The binder in this walk-through covers a mixed surface on a DUF5615 family PIN-like protein from Phenylobacterium sp. A short strand runs into a loop and then a helix, placing nonpolar side chains, acidic side chains and backbone groups close together.

Target sequence: MRFLVDESCSRAIADALAGAGHDLLVTSATMPGASDRELADLAVDQDRIVVSENFDFGELAVRDRVPIPGVILLQVASPRMAERVARLLAALDNLGDGTRDYLTIVEQSRIRRRRLR

Starting design, a 68-residue minibinder: MRRYAHLSREELKEELRRRLGREFDDLLDEVLESRAYRRYIRRVMEREGPEAAAAVVRAKIEQIRANR

Co-folded model of the target and the binder:
Amino acid sequence: MRFLVDESCSRAIADALAGAGHDLLVTSATMPGASDRELADLAVDQDRIVVSENFDFGELAVRDRVPIPGVILLQVASPRMAERVARLLAALDNLGDGTRDYLTIVEQSRIRRRRLR
Amino acid sequence: MRRYAHLSREELKEELRRRLGREFDDLLDEVLESRAYRRYIRRVMEREGPEAAAAVVRAKIEQIRANR
């Protein structure tokens, strides 16, 4: 799948997604100083699903109606990065392309989903 | 945003190409297909100068090459 991974995600999240064979734009190194709206607009242009811990992307998609292809918000409360990685990968294994056109909130023990369009 | 904010796609490409060299021409065209990305790069040029913008674009091109 094609993702945009913003600076709120740890390197371990980006590494795990890349290791699973996904096409990533990791913006922390390649778009320093970009605003959340600029990143959202780029995700639209490049047909990328946003992966972020920053709730602003949910607001951009829902409240502001920016036509982001999909938003995955990582809200896993575990202090262990390996558990956060495992939750994300399990969510993607279950949902795959089903994350397209959704705001998907990945929490410690549940996944919440809202259709964007 | 007087000097760089209004560059056309081709003018923007030429500013970047002068600093990146011809080796990256095809990937530069690919990167600049996105209007959102062009707008972001124009902002970087305006605020931090064209050398800083070229460094940012080089990093993105290198990421693309590493993934292919």

On the target, the strand spans Asp23 to Val26, the loop includes Thr30, Met31, Pro32 and Gly33, and the helix carries Glu38, Asp41, Leu42, Asp45 and Gln46, with Arg48 just beyond. All structures and outcomes here are computed rather than measured, so real binding may differ.

Each step makes one or two swaps in the binder and compares the result with the baseline, the best design so far. The first baseline is the starting design, which the prediction cannot place on the target with confidence.

## Step 1: K60L

The K60L variant is predicted to be a far better binder than the baseline. Position 60 lies in the binder's fourth helix. With Lys60 there is no reliable docked arrangement, whereas Leu60 rests against Thr30 in the target's loop. Leucine is compact and nonpolar, and threonine offers it a methyl group, so this contact plausibly helps the helix settle. The swap is carried forward.

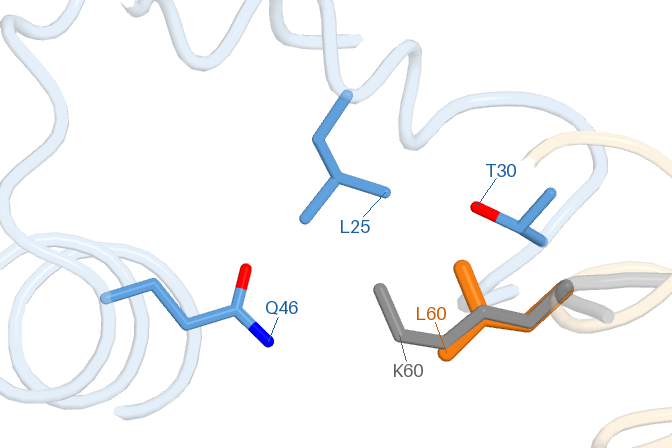
Close-up of K60L with target Leu25, Thr30 and Gln46, showing the old side chain in gray, the new one in orange and target residues in blue. Throughout, dashed lines are the polar contacts of just the one model drawn; some don't hold up in repeat predictions, and the text doesn't count them.

## Step 2: A36V

With A36V, predicted binding goes down sharply. Ala36, near the start of the binder's third helix, lies against target Asp41 and Leu42, and its backbone hydrogen-bonds to target Asp45. Val36 touches these same residues but loses the hydrogen bond.

The damage spreads along the binder: Ser34 stops pressing against target Asp45, the Arg35 backbone loses its bond to that aspartate, and Arg43 loses its bond to the backbone of target Gly33. The likely explanation is that a branched side chain needs more room than this spot offers and props the helix away. Ala36 stays.

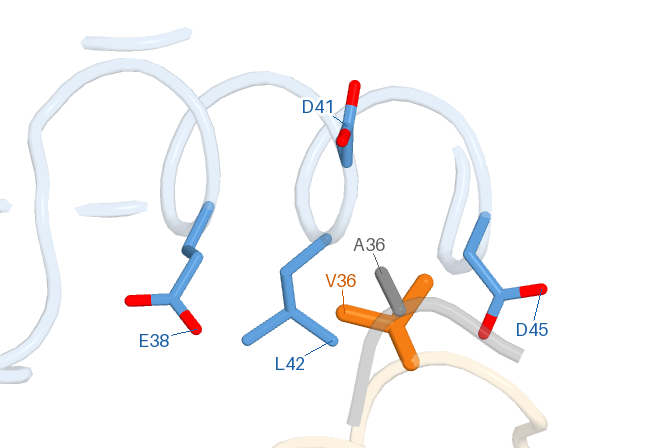
Close-up of A36V with target Glu38, Asp41, Leu42 and Asp45.

## Step 3: V44M

Set against the baseline, V44M comes out about equivalent in predicted binding. Val44, farther along the binder's third helix, makes no consistent contact with the target. The longer, more flexible Met44 only grazes target Pro32, which apparently adds too little buried surface to matter. The baseline keeps Val44.

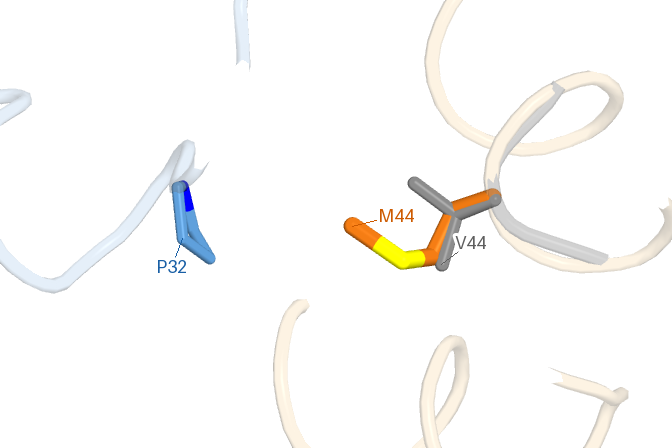
Close-up of V44M with target Pro32.

## Step 4: Y37W

For Y37W, the predicted binding verdict is strongly unfavorable. Tyr37, in the binder's third helix, leans on target Met31, a natural pairing of an aromatic ring with a flexible, sulfur-containing side chain. With Trp37, the binder can no longer be placed confidently. The larger ring system may not fit, or the tyrosine hydroxyl may be missed, but there are no dependable new contacts to tell us which. Tyr37 is retained.

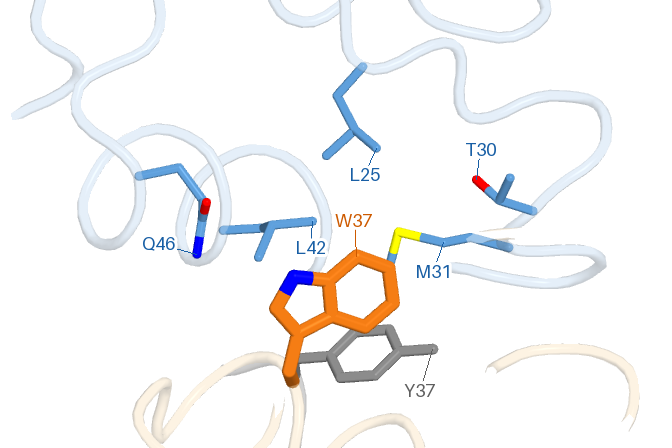
Close-up of Y37W with target Leu25, Thr30, Met31, Leu42 and Gln46.

## Step 5: A36I and R43W

With A36I and R43W together, predicted affinity sinks far below the baseline. Both positions are in the binder's third helix. In the baseline, Ala36 sits against the target's helix, while Arg43 forms a salt bridge with target Glu38 and a hydrogen bond to the backbone of target Gly33. The double variant has no trustworthy docked position.

Isoleucine could crowd the site as valine seems to, and tryptophan has no positive charge to offer a glutamate. Because the swaps arrive together, we cannot divide the loss between them. Neither is kept.

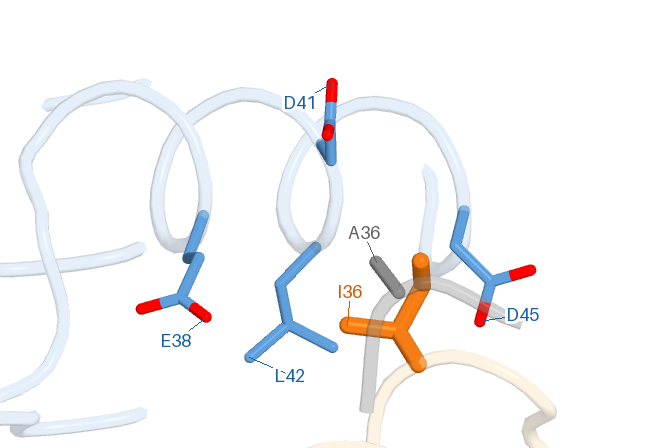
Close-up of A36I with target Glu38, Asp41, Leu42 and Asp45.

## Step 6: L60F

The L60F variant is expected to be a worse binder than the baseline. The binder's Leu60 rests on target Thr30, and Phe60 keeps that contact while also reaching target Leu25 and Leu42. Extra nonpolar contact would usually look attractive, so the contacts alone do not explain the decline. Perhaps a rigid ring adapts to this surface less well than an aliphatic chain does. Leu60 remains in the baseline.

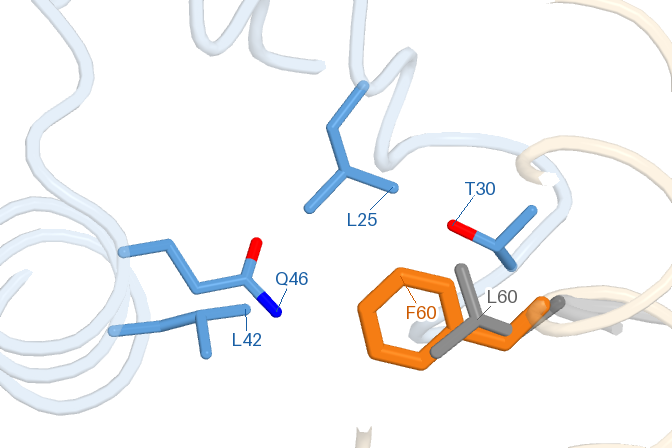
Close-up of L60F with target Leu25, Thr30, Leu42 and Gln46.

## Step 7: R35H

With R35H, modelled binding goes down. Arg35 sits at the start of the binder's third helix and hydrogen-bonds to target Asp45 through its backbone. His35 makes the same bond, so the interface offers no direct explanation. Histidine is generally less favorable in helices than arginine, which could make this segment less stable, though that is only a guess. The swap is dropped.

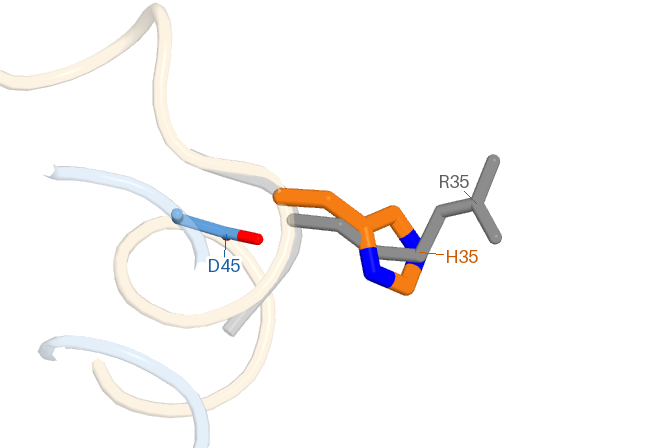
Close-up of R35H with target Asp45.

## Step 8: A36P and Y37F

Compared with the baseline, A36P plus Y37F gives far worse predicted binding. The binder's Ala36 contacts target Asp41, Leu42 and Asp45, and its neighbor Tyr37 contacts target Met31. After the swaps, the docking becomes uncertain.

Proline lacks a backbone NH, so it cannot donate the hydrogen bond that alanine gives to target Asp45. Phenylalanine keeps the ring of tyrosine but removes the hydroxyl. The proline is an obvious suspect, yet this pair cannot show whether Y37F would be tolerated alone. The baseline is unchanged.

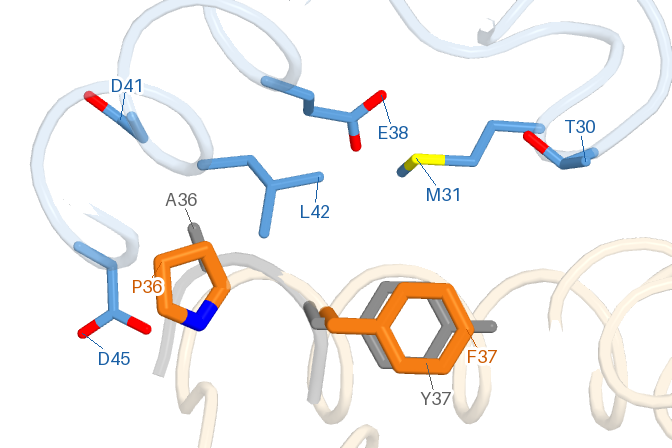
Close-up of A36P and Y37F with target Thr30, Met31, Glu38, Asp41, Leu42 and Asp45.

## Step 9: A36F and V56L

For A36F combined with V56L, the computed verdict on binding is heavily unfavorable. In the baseline, Ala36 fits against target Asp41 and Leu42, and Val56, in the binder's fourth helix, sits on target Pro32. Enlarging both side chains leaves no convincing placement. A phenyl ring at position 36 would be hard to accommodate if space is as tight as step 2 suggests, but Leu56 may contribute too. Both swaps are set aside.

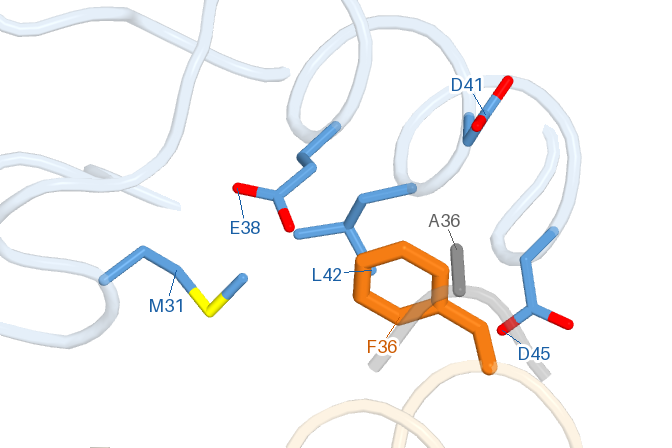
Close-up of A36F with target Met31, Glu38, Asp41, Leu42 and Asp45.

## Step 10: N67K

The N67K variant's predicted affinity falls well below the baseline. Asn67, near the end of the binder's fourth helix, only brushes Leu24 on the target's strand. Lys67 is long enough to hydrogen-bond to the backbone of that leucine, so the new contact does not account for the large loss. One possibility is that pulling a charged group partly out of water costs more than the bond repays. Asn67 stays for this comparison's successor to start from.

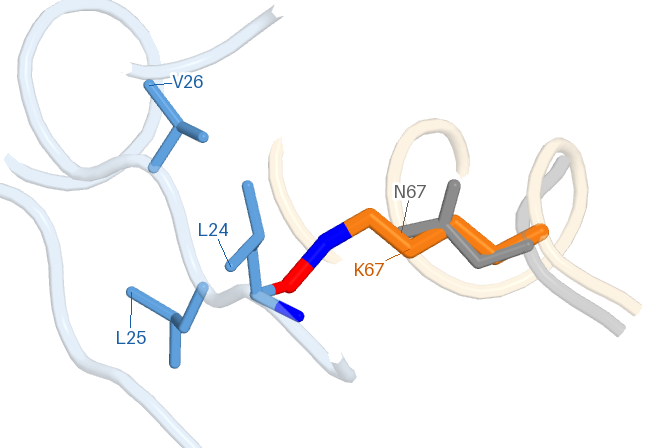
Close-up of N67K with target Leu24, Leu25 and Val26.

## Step 11: N67Q

The N67Q variant is predicted to bind the target better than the baseline does. Glutamine has the same neutral amide as asparagine, on a chain one carbon longer. Where the binder's Asn67 hardly reaches target Leu24, Gln67 both hydrogen-bonds to its backbone and nestles against the residue. Lysine also makes a backbone bond here, so the advantage probably lies in combining that bond with a close fit and no charge. Gln67 joins Leu60 in the new baseline.

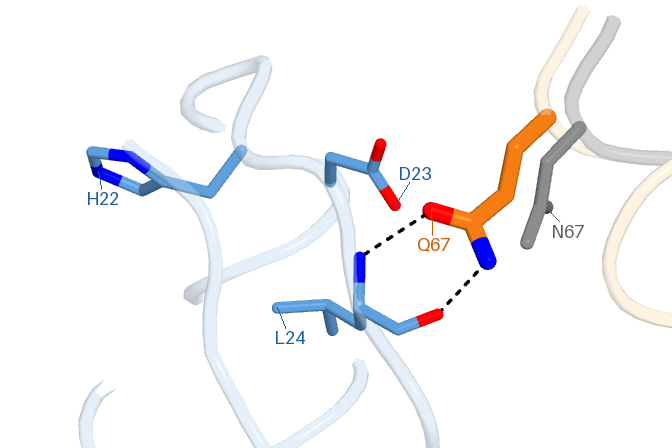
Close-up of N67Q with target His22, Asp23 and Leu24.

## Step 12: S34E

With S34E, predicted binding drops steeply. Ser34 lies in the binder loop leading into the third helix, where it sits close against target Asp45 and hydrogen-bonds to it. With Glu34, confidence in the complex is lost. A serine hydroxyl can donate a hydrogen bond to a carboxylate, whereas glutamate is larger and carries the same negative charge as aspartate. Repulsion and crowding are both reasonable explanations. Ser34 is kept.

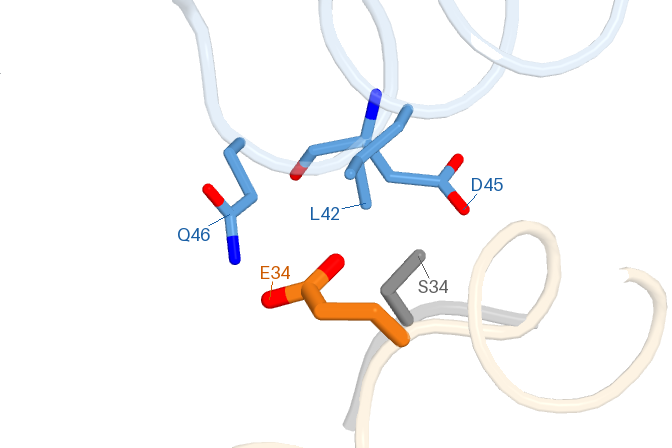
Close-up of S34E with target Leu42, Asp45 and Gln46.

## Step 13: Q67H

Against the baseline, Q67H is much worse in predicted binding. The binder's His67 only skims target Leu24, giving up the backbone hydrogen bond and the snug contact of Gln67. Histidine can form hydrogen bonds, but its polar atoms are fixed in a ring, which probably cannot present them in the geometry this strand needs. Gln67 remains.

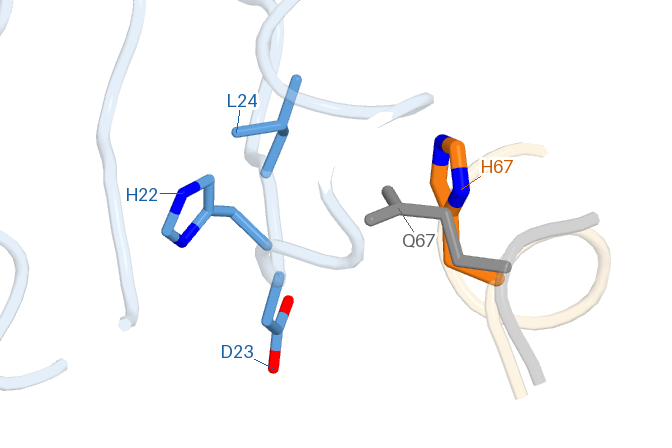
Close-up of Q67H with target His22, Asp23 and Leu24.

## Step 14: R35E and L60R

For R35E together with L60R, the predicted binding verdict is favorable. The binder's Glu35 keeps the backbone hydrogen bond to target Asp45. Arg60 keeps leucine's contact with target Thr30, extends along target Leu25 and hydrogen-bonds to the backbone of target Leu24, although it also comes near the like charge of target Arg48. Elsewhere, the binder's Arg39 gains a salt bridge with target Asp41, and its Tyr37 loses contact with target Met31.

Arginine may suit this spot because its aliphatic stem can cover nonpolar surface while its tip reaches the backbone. Glutamate, for its part, often stabilizes the start of a helix and might help orient Arg39. Neither swap is tested alone, so the credit belongs to the pair, and both are carried forward.

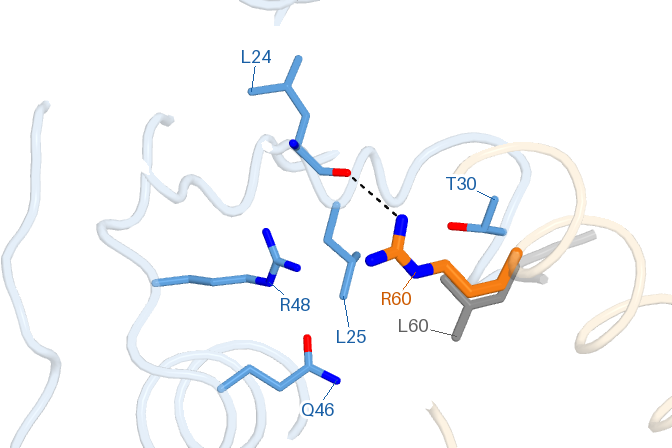
Close-up of L60R with target Leu24, Leu25, Thr30, Gln46 and Arg48.

## Step 15: Q67E

The Q67E variant's expected affinity falls below the baseline. Glutamate has nearly the shape of glutamine, and the binder's Glu67 still hydrogen-bonds to the backbone of target Leu24. However, it no longer fits closely against that residue, and it brings a negative charge near target Asp23. Repulsion is a plausible cause, and the result fits the idea that this position prefers a neutral amide. The baseline keeps Gln67.

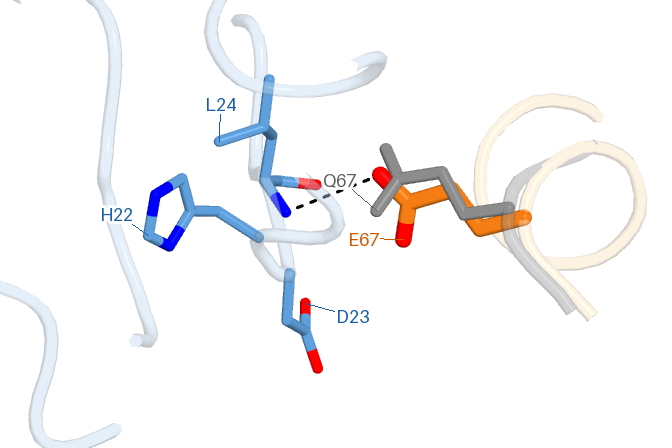
Close-up of Q67E with target His22, Asp23 and Leu24.

## Step 16: V56A and R60K

The variant with V56A and R60K is predicted to be a far worse binder than the baseline. In the binder's fourth helix, Ala56 gives up valine's contact with target Pro32 and only grazes target Thr30. Lys60 still lies along target Leu25 and Thr30, but lacks arginine's hydrogen bond to the backbone of target Leu24.

The close approach to target Arg48 disappears and the binder's Tyr37 regains target Met31, yet these changes evidently do not compensate. The lost nonpolar contact, the lost bond or both could be responsible. Neither swap is adopted.

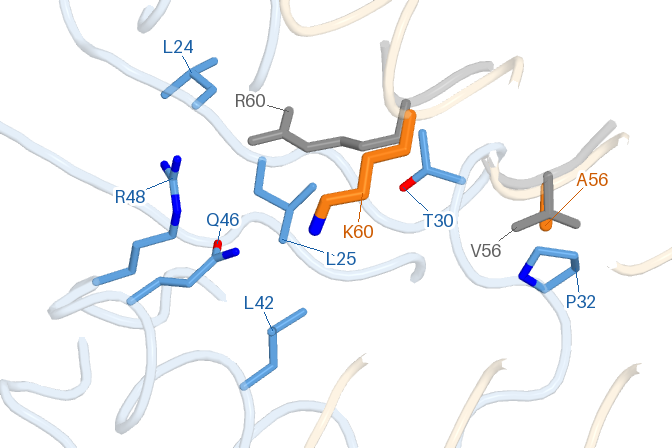
Close-up of R60K and V56A with target Leu24, Leu25, Thr30, Pro32, Leu42, Gln46 and Arg48.

## The final design

The best design overall comes from step 14 and differs from the start by R35E, K60R and N67Q. It is predicted to bind far better than the starting design, and its interface is modelled with confidence.

Final sequence: MRRYAHLSREELKEELRRRLGREFDDLLDEVLESEAYRRYIRRVMEREGPEAAAAVVRARIEQIRAQR

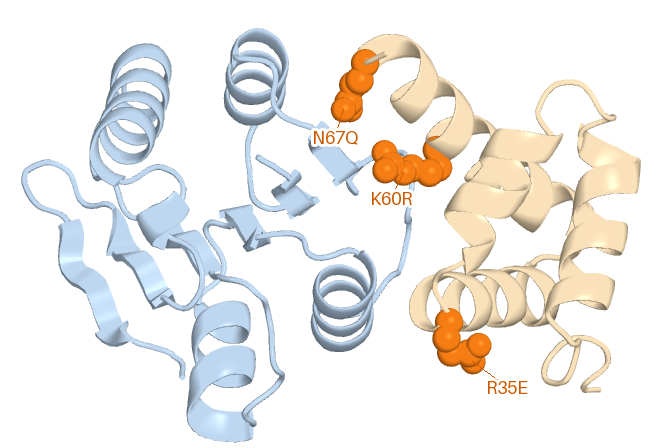
The whole final complex, with the target in pale blue, the binder in pale orange and the side chains that differ from the start as orange spheres.

## What this target wants

Against the target's acidic helix, the predictions favor small residues that allow a close approach. The binder's Ser34 and the backbones of Glu35 and Ala36 all hydrogen-bond to target Asp45. Positive charges are useful farther along, where the binder's Arg39 and Arg43 pair with target Asp41 and Glu38.

Over the target's loop and nearby leucine, the modelled interface relies on aromatic and modest nonpolar side chains. The binder's Tyr37 meets target Leu42, and its Tyr40 covers target Met31 and Ala34 while bonding to the backbone of Pro32. The binder's Val56 and Ala59 rest on target Pro32 and Thr30. Tyr40 and Ala59 are never varied, so their roles are inferred from structure alone.

Along the target's strand, the predictions favor long side chains that both lie against the surface and hydrogen-bond to its backbone. The binder's Arg60, introduced together with Glu35, and Gln67 do this at target Leu24 and Leu25, and the untested Gln63 does it at target Val26.

The predictions argue against glutamate at binder position 34, histidine at 35, anything bulkier than alanine at 36, tryptophan at 37, phenylalanine at 60, and a charged side chain or histidine at 67. Across this surface, they favor a close fit and well-matched polar groups over simply adding bulk.